A tryptophan sits on a helix near the start of the target chain, and side chains from two binder helices gather around its broad ring. The target is a polysaccharide biosynthesis domain-containing protein from a flatworm, and the binder is a helical minibinder of 77 residues.

Target sequence: MPPELELCWATKAYQHAEIHFNLLCALPDTRLLKLTSLDDVIYQRFEEIFNGMELKSMDELQLKSESSKATWRDFCNEFKEKVDDFNFATLLRLDASKGYDATNTCIVPRIQFLTIEIARNRRGLNDTRTLQKYNKKIS

Starting binder: NDLLKRAKELFEKGEDDELDEVIKELIREVKYQSKKAERIIASGESSSKKGRKEIFEIAVFAYQAKVFLREVRRRRQ

Co-folded model of the target and the binder:
């Protein structure tokens, strides 16, 4: 494969989403899933800054409001030199009970993806049985 | 109508010369679509239903093309 294709955003984006979803479906309990070496720090800061944020089913318009964007920008910048590729555009599921599809994904910085998915894991919102059922509706 | 579908058909038939020409087109299309997705993201249009769908479809297409091109290279070694 040409090296320039390996650098393209699009060739990395869905692969990352597929790997993530497969992990969620393969684990008996996603509450223990670690996404980074900094999960504890990320989750603590999230709870301090985003108290009461809805994570199970998110609205992209609310997530991308000017106030939300400003808060997330400051949060993401705290991790700029601590998380590799912190600003890489990453696919995020809006509804945690569903998989990645054309109607259930949006684009966020990598650190925002990590923060939301760590919090979803720790709060039990990435329920393996629910996601496995969704994954089997192909036929 | 689909470059990736055409490339897969030629690969299965062993039509290597024609496959190589379609692969060049496929590579150009992946690069074009990836840049298109990046522009949609940078412009903020990714927040619309249409923009989200287009970005997701580009990502799936590019990944499927990547997987196929790796398989072609693997079999030619």
């Amino acid at each position: 494969m040409p090296p320039e294709l390996e650098l393209c955003w699009a060739t990395k984006a869905y692969q990352h989403a597929e790997i993530h979803f497969n992990l969620l479906c393969a684990l008996p309990d996603t509450r223990l899933l670690k996404l980074t070496s900094l999960d504890d720090v990320i989750y603590q800061r999230f709870e301090e800054i985003f108290n009461g944020m809805e994570l199970k089913s998110m609205d992209e318009l609310q997530l991308k409001s000017e106030s939300s964007k400003a808060t997330w920008r400051d949060f993401c910048n705290e991790f700029k030199e601590k998380v590799d590729d912190f600003n890489f555009a990453t696919l995020l599921r809006l509804d945690a009970s569903k998989g990645y599809d054309a109607t259930n994904t949006c684009i966020v910085p990598r650190i925002q993806f990590l923060t939301i998915e760590i919090a979803r894991n720790r709060r039990g919102l990435n329920d393996t049985r629910t996601l496995q059922k969704y994954n089997k509706k192909i036929s | 109508n689909d470059l990736l579908k055409r490339a897969k058909e030629l690969f299965e038939k062993g039509e290597d010369d024609e496959l190589d020409e379609v692969i060049k087109e496929l590579i150009r299309e992946v690069k074009y679509q990836s840049k298109k997705a990046e522009r949609i993201i940078a412009s903020g249009e990714s927040s619309s239903k249409k923009g989200r769908k287009e970005i997701f479809e580009i990502a799936v297409f590019a990944y499927q093309a990547k997987v196929f091109l790796r398989e072609v290279r693997r079999r030619r070694q």

That tryptophan is the target's W9. The binder's second helix runs past it and the target's N-terminal residues, while the third reaches across to Y14 and a loop around A102. Every structure and binding outcome here comes from computation, and none from measurement. Each mutant is built on the running best and compared with it, and every edit is in the binder.

The binder bearing R73E, on the third helix, is predicted to perform like the running best. The arginine only grazes the target's M1, whereas the glutamate hydrogen bonds to its backbone. A bond at the exposed end of a chain may be worth little, and the edit is not kept.

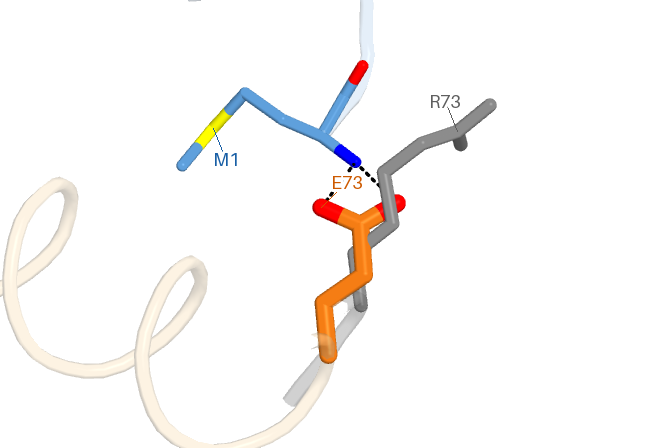
R73E beside the target's M1, with the old side chain in gray, the new one in orange and target residues in blue. These views use one predicted model apiece and draw its polar contacts as dashes; the text counts only contacts that most of the models share.

With K66R, also on the third helix, predicted affinity decreases relative to the running best. The lysine touches the target's M1 and hydrogen bonds to Q15. Arginine does both and adds a bond to the backbone of T11, so the contacts do not explain the loss. The lysine stays.

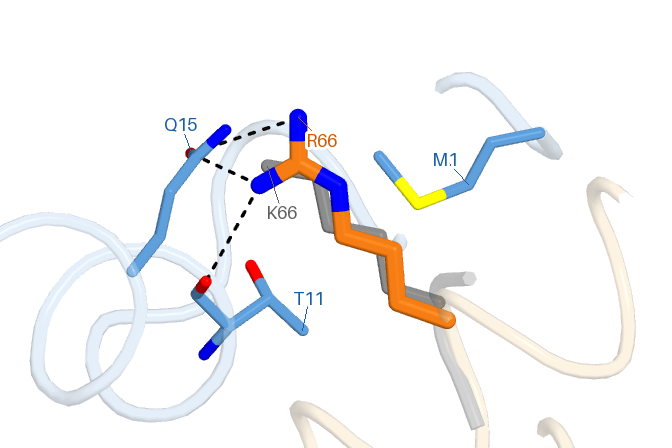
K66R with the target's M1, T11 and Q15.

The variant combining I27T on the second helix with K53R on the third is predicted to bind less strongly. Threonine still meets the target's P2 and L5, and arginine still meets A102. The smaller, more polar threonine may be a poorer match for its nonpolar neighbors, but either edit could be responsible, and both are dropped.

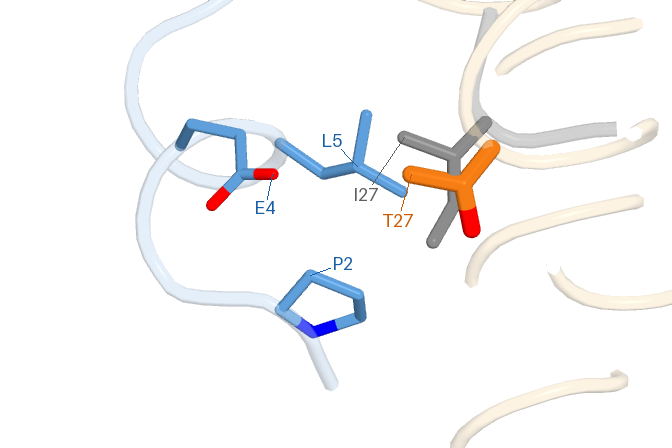
I27T near the target's P2, E4 and L5.

The binder bearing K53I and V60K, both on the third helix, outperforms the running best in the prediction. The partners on the target stay the same: A102 for binder position 53 and Y14 for position 60. Isoleucine plausibly suits alanine's methyl group, and lysine can lay its long stem along a tyrosine ring. The credit cannot be divided, and the pair becomes part of the running best.

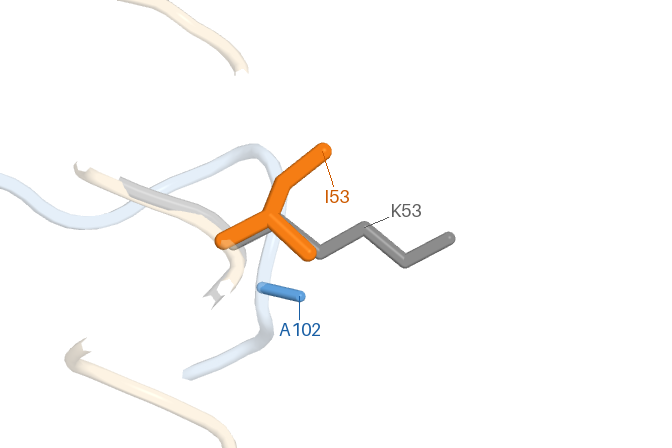
K53I next to the target's A102.

After F56V, on the third helix, computed affinity falls sharply. The phenylalanine lies among the target's Y14, Y100, D101, A102 and T105, bridging the helix and the loop. Of these, valine reaches only A102 and T105, and the binder's S34 also loses its hydrogen bonds to the target backbone. The likely lesson is that this space needs a large side chain to fill it. F56 stays.

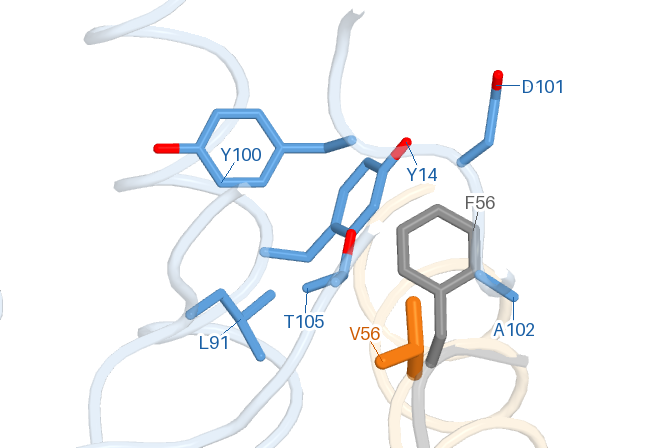
F56V among the target's Y14, L91, Y100, D101, A102 and T105.

The variant with F56H and K60Y is predicted to bind far less strongly. Histidine keeps most of the phenylalanine's neighbors and hydrogen bonds to the backbone of the target's Y100, while the new tyrosine rests against Y14 as the lysine does. A smaller, more polar ring may fill the space poorly, though the bulky tyrosine could share the blame. Neither edit is kept.

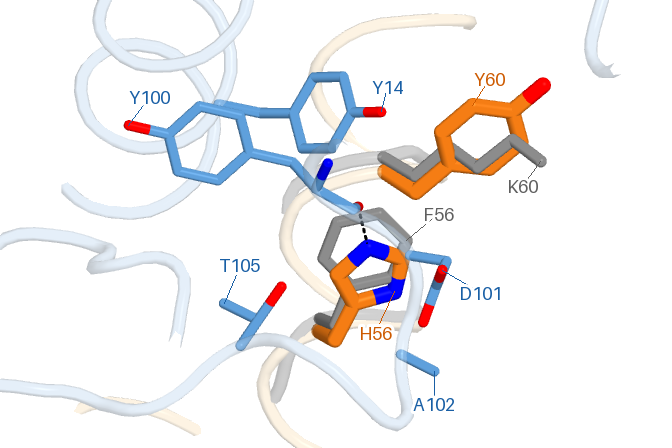
F56H and K60Y with the target's Y14, Y100, D101, A102 and T105.

The binder bearing R52N and I53M, neighbors on the third helix, is expected to match the running best. Asparagine replaces the arginine's salt bridge to the target's E60 with a hydrogen bond, adds another to the backbone of T105 and stays against C106. Methionine extends from A102 to T103. The salt bridge appears replaceable, at least in this pairing, and the running best is unchanged.

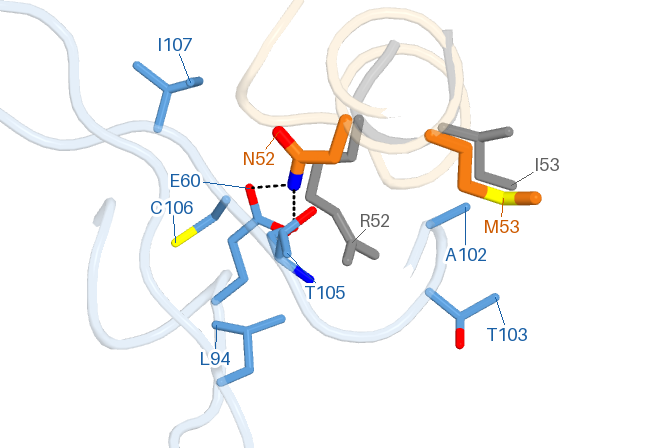
R52N and I53M with the target's E60, L94, A102, T103, T105, C106 and I107.

Modelled affinity decreases following Y63R, on the third helix. The tyrosine lies against the target's Y14, Q15 and E18 and hydrogen bonds to E18. Arginine turns that bond into a salt bridge but gives up Q15. A flat, rigid ring probably covers this helix surface better than a flexible charged chain does, so the tyrosine is retained.

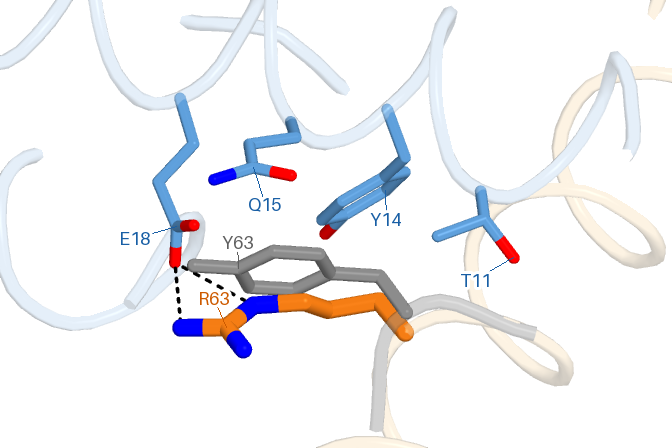
Y63R with the target's T11, Y14, Q15 and E18.

The K66E variant is expected to bind about as strongly as the running best. In the current model, the lysine forms a salt bridge with the target's E6 and a hydrogen bond with Q15. Glutamate loses both but keeps touching M1 and T11, and the binder's I27 and L69 pick up the target's L5. Since reversing the charge is tolerated while arginine is not, charge is unlikely to be what decides this position. The edit is set aside.

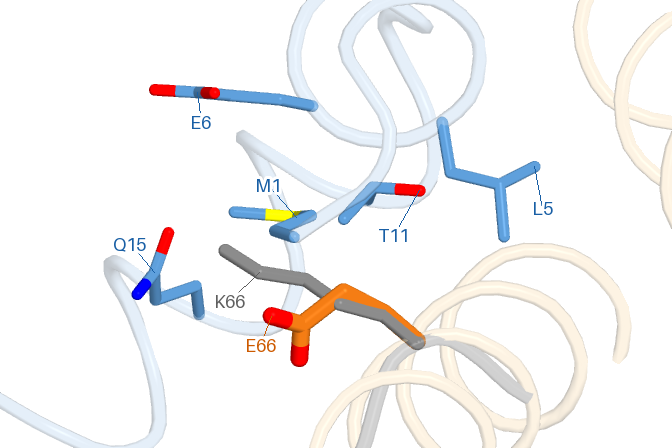
K66E with the target's M1, L5, E6, T11 and Q15.

The binder bearing F56Y and K60V is predicted to underperform the running best. Tyrosine keeps all the phenylalanine's partners and hydrogen bonds to the backbone of the target's Y100. Valine still touches the target's Y14, but the binder's A59 no longer does. Burying a hydroxyl may cost more than its bond returns, or undoing V60K may be the problem. Both edits are dropped.

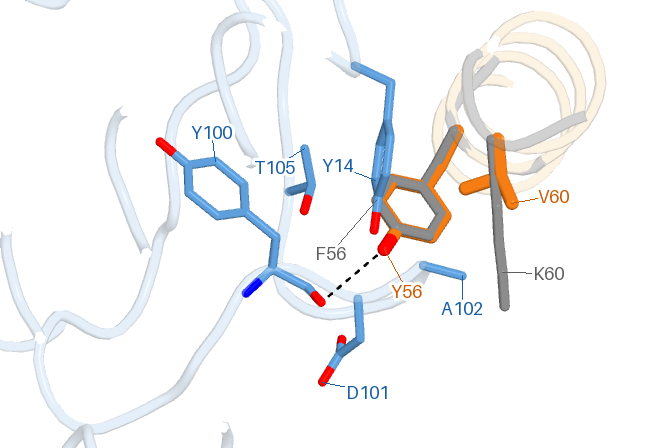
F56Y and K60V with the target's Y14, Y100, D101, A102 and T105.

With S34V, on the second helix, predicted affinity increases. The serine touches the target's C8 and hydrogen bonds to the backbone of W9 and A10. Valine gives up those bonds and presses against W9 itself, while the binder's E38 gains a hydrogen bond to the same tryptophan. A few nonpolar contacts elsewhere lapse, yet the trade pays, presumably because a small hydrophobic side chain suits the spot beside W9. This mutant becomes the running best.

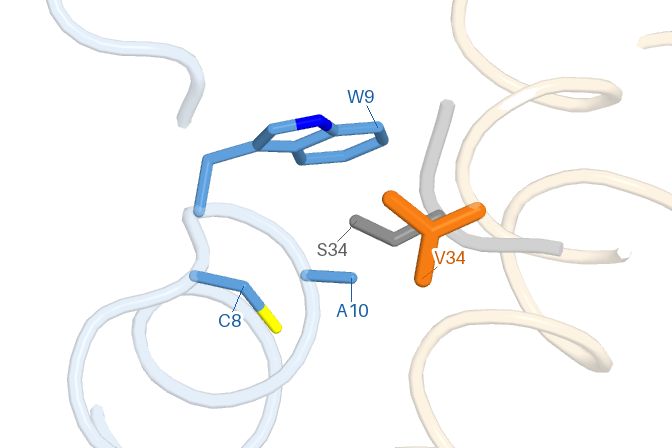
S34V beside the target's C8, W9 and A10.

The I55V variant, edited on the third helix, is predicted to bind about as strongly as the running best. Valine is one carbon shorter but still reaches the target's I107, and the binder's F56 gains contact with the target's L91. Either branched side chain seems adequate, and the running best keeps its isoleucine.

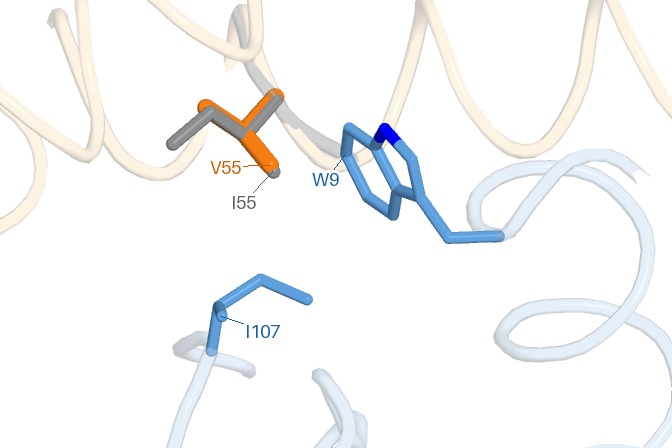
I55V near the target's W9 and I107.

The binder bearing I41M on the second helix, together with I55V, performs like the running best in the model. Methionine takes over the isoleucine's contacts with the target's W9 and I107, while the valine now only brushes them. This hydrophobic patch appears to accept some variety in shape. Neither edit is carried forward.

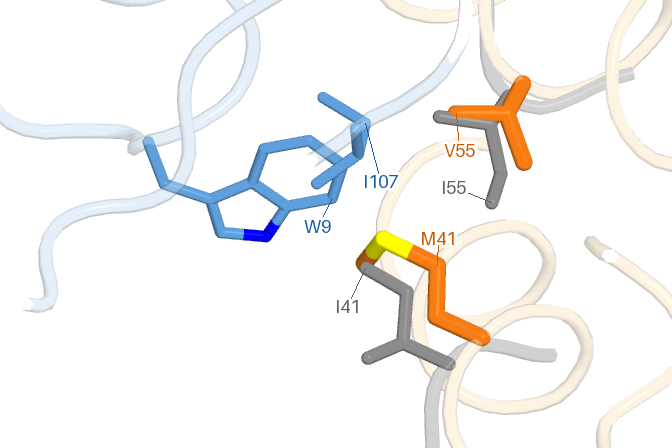
I41M and I55V with the target's W9 and I107.

Computed affinity is maintained when K31R, on the second helix, accompanies I55V. Arginine preserves the lysine's salt bridge to the target's E4, though it no longer lies snugly against that residue, and valine again meets I107. Either positive side chain seems to serve, and the running best stands.

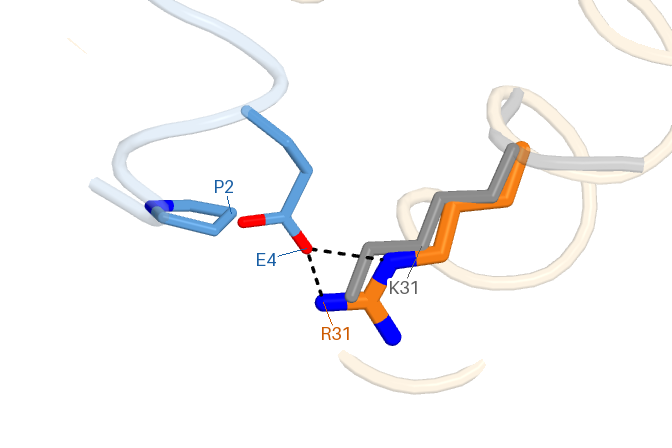
K31R near the target's P2 and E4.

The variant with D2R on the first helix and R70E on the third is expected to bind about as strongly as the running best. Binder position 2 makes no lasting contact with the target in either form. At position 70, glutamate settles against the target's M1, which the arginine only skims, but it also brings a negative charge close to the target's E6. These effects may cancel, and the pair is not kept.

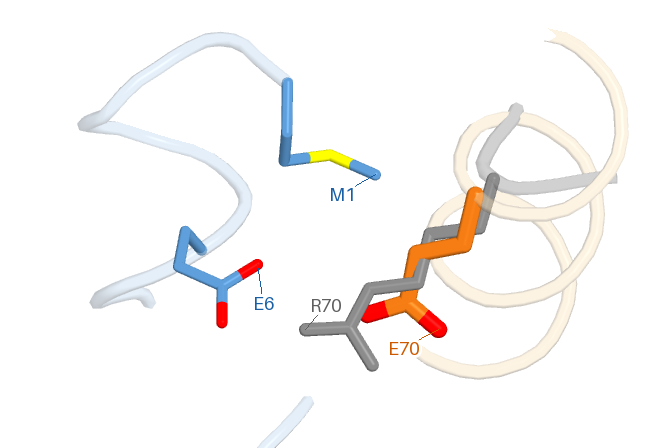
R70E near the target's M1 and E6.

The binder bearing S47Y, in the loop between the second and third helices, together with R70E, is predicted to outperform the running best. The serine touches only the target's K64, whereas tyrosine spreads across L63, K64 and C106. The glutamate again rests against M1. Because R70E brings no gain when paired with D2R, the tyrosine's wider coverage is the likelier cause, although S47Y is never tested alone. Both edits are kept.

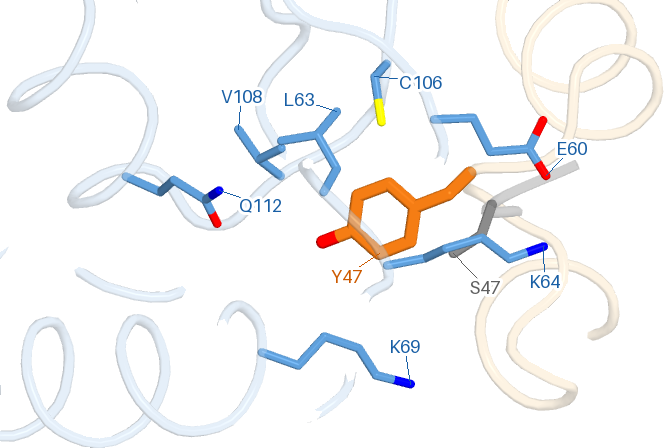
S47Y with the target's E60, L63, K64, K69, C106, V108 and Q112.

That mutant is the best design overall, carrying S34V, S47Y, K53I, V60K and R70E. Its interface is modelled with confidence, and it is predicted to bind far better than the starting design.

Final binder: NDLLKRAKELFEKGEDDELDEVIKELIREVKYQVKKAERIIASGESYSKKGRIEIFEIAKFAYQAKVFLEEVRRRRQ

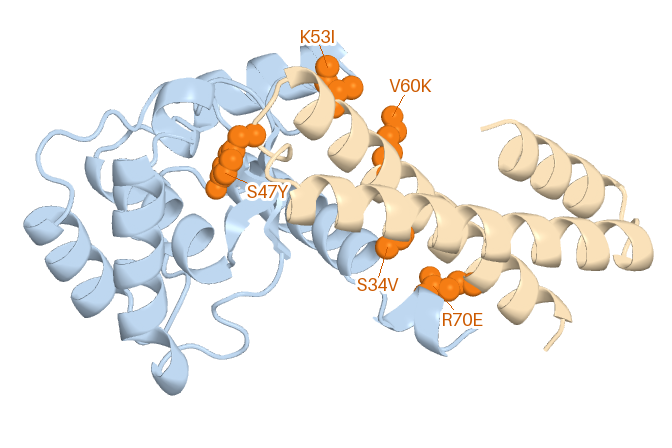
The final complex, with the target in pale blue, the binder in pale orange and the side chains that differ from the start as orange spheres.

What the predictions favor for this target is well-fitted nonpolar and aromatic contact. The binder's F56 belongs between the target's Y14 and the loop from Y100 to A102, with Y63 lying along Y14 and Q15 and bonding to E18. Around the target's W9 and I107, they favor valine over serine at binder position 34 and hydrophobic side chains at 41 and 55, where modest changes of shape are tolerated. Isoleucine at 53 with lysine at 60 is favored as a pair, and a tyrosine at 47 probably helps by extending the interface to the target's L63 and C106.

The predictions argue against shrinking F56, putting arginine at binder position 63 or 66, and combining I27T with K53R. Polar rings at 56 also fare poorly, though they are only tried alongside changes at 60. Charged positions such as 31, 52 and 73 look more forgiving. A new hydrogen bond or salt bridge is not in itself a reason to keep an edit here, especially when it comes at the expense of a close-fitting ring.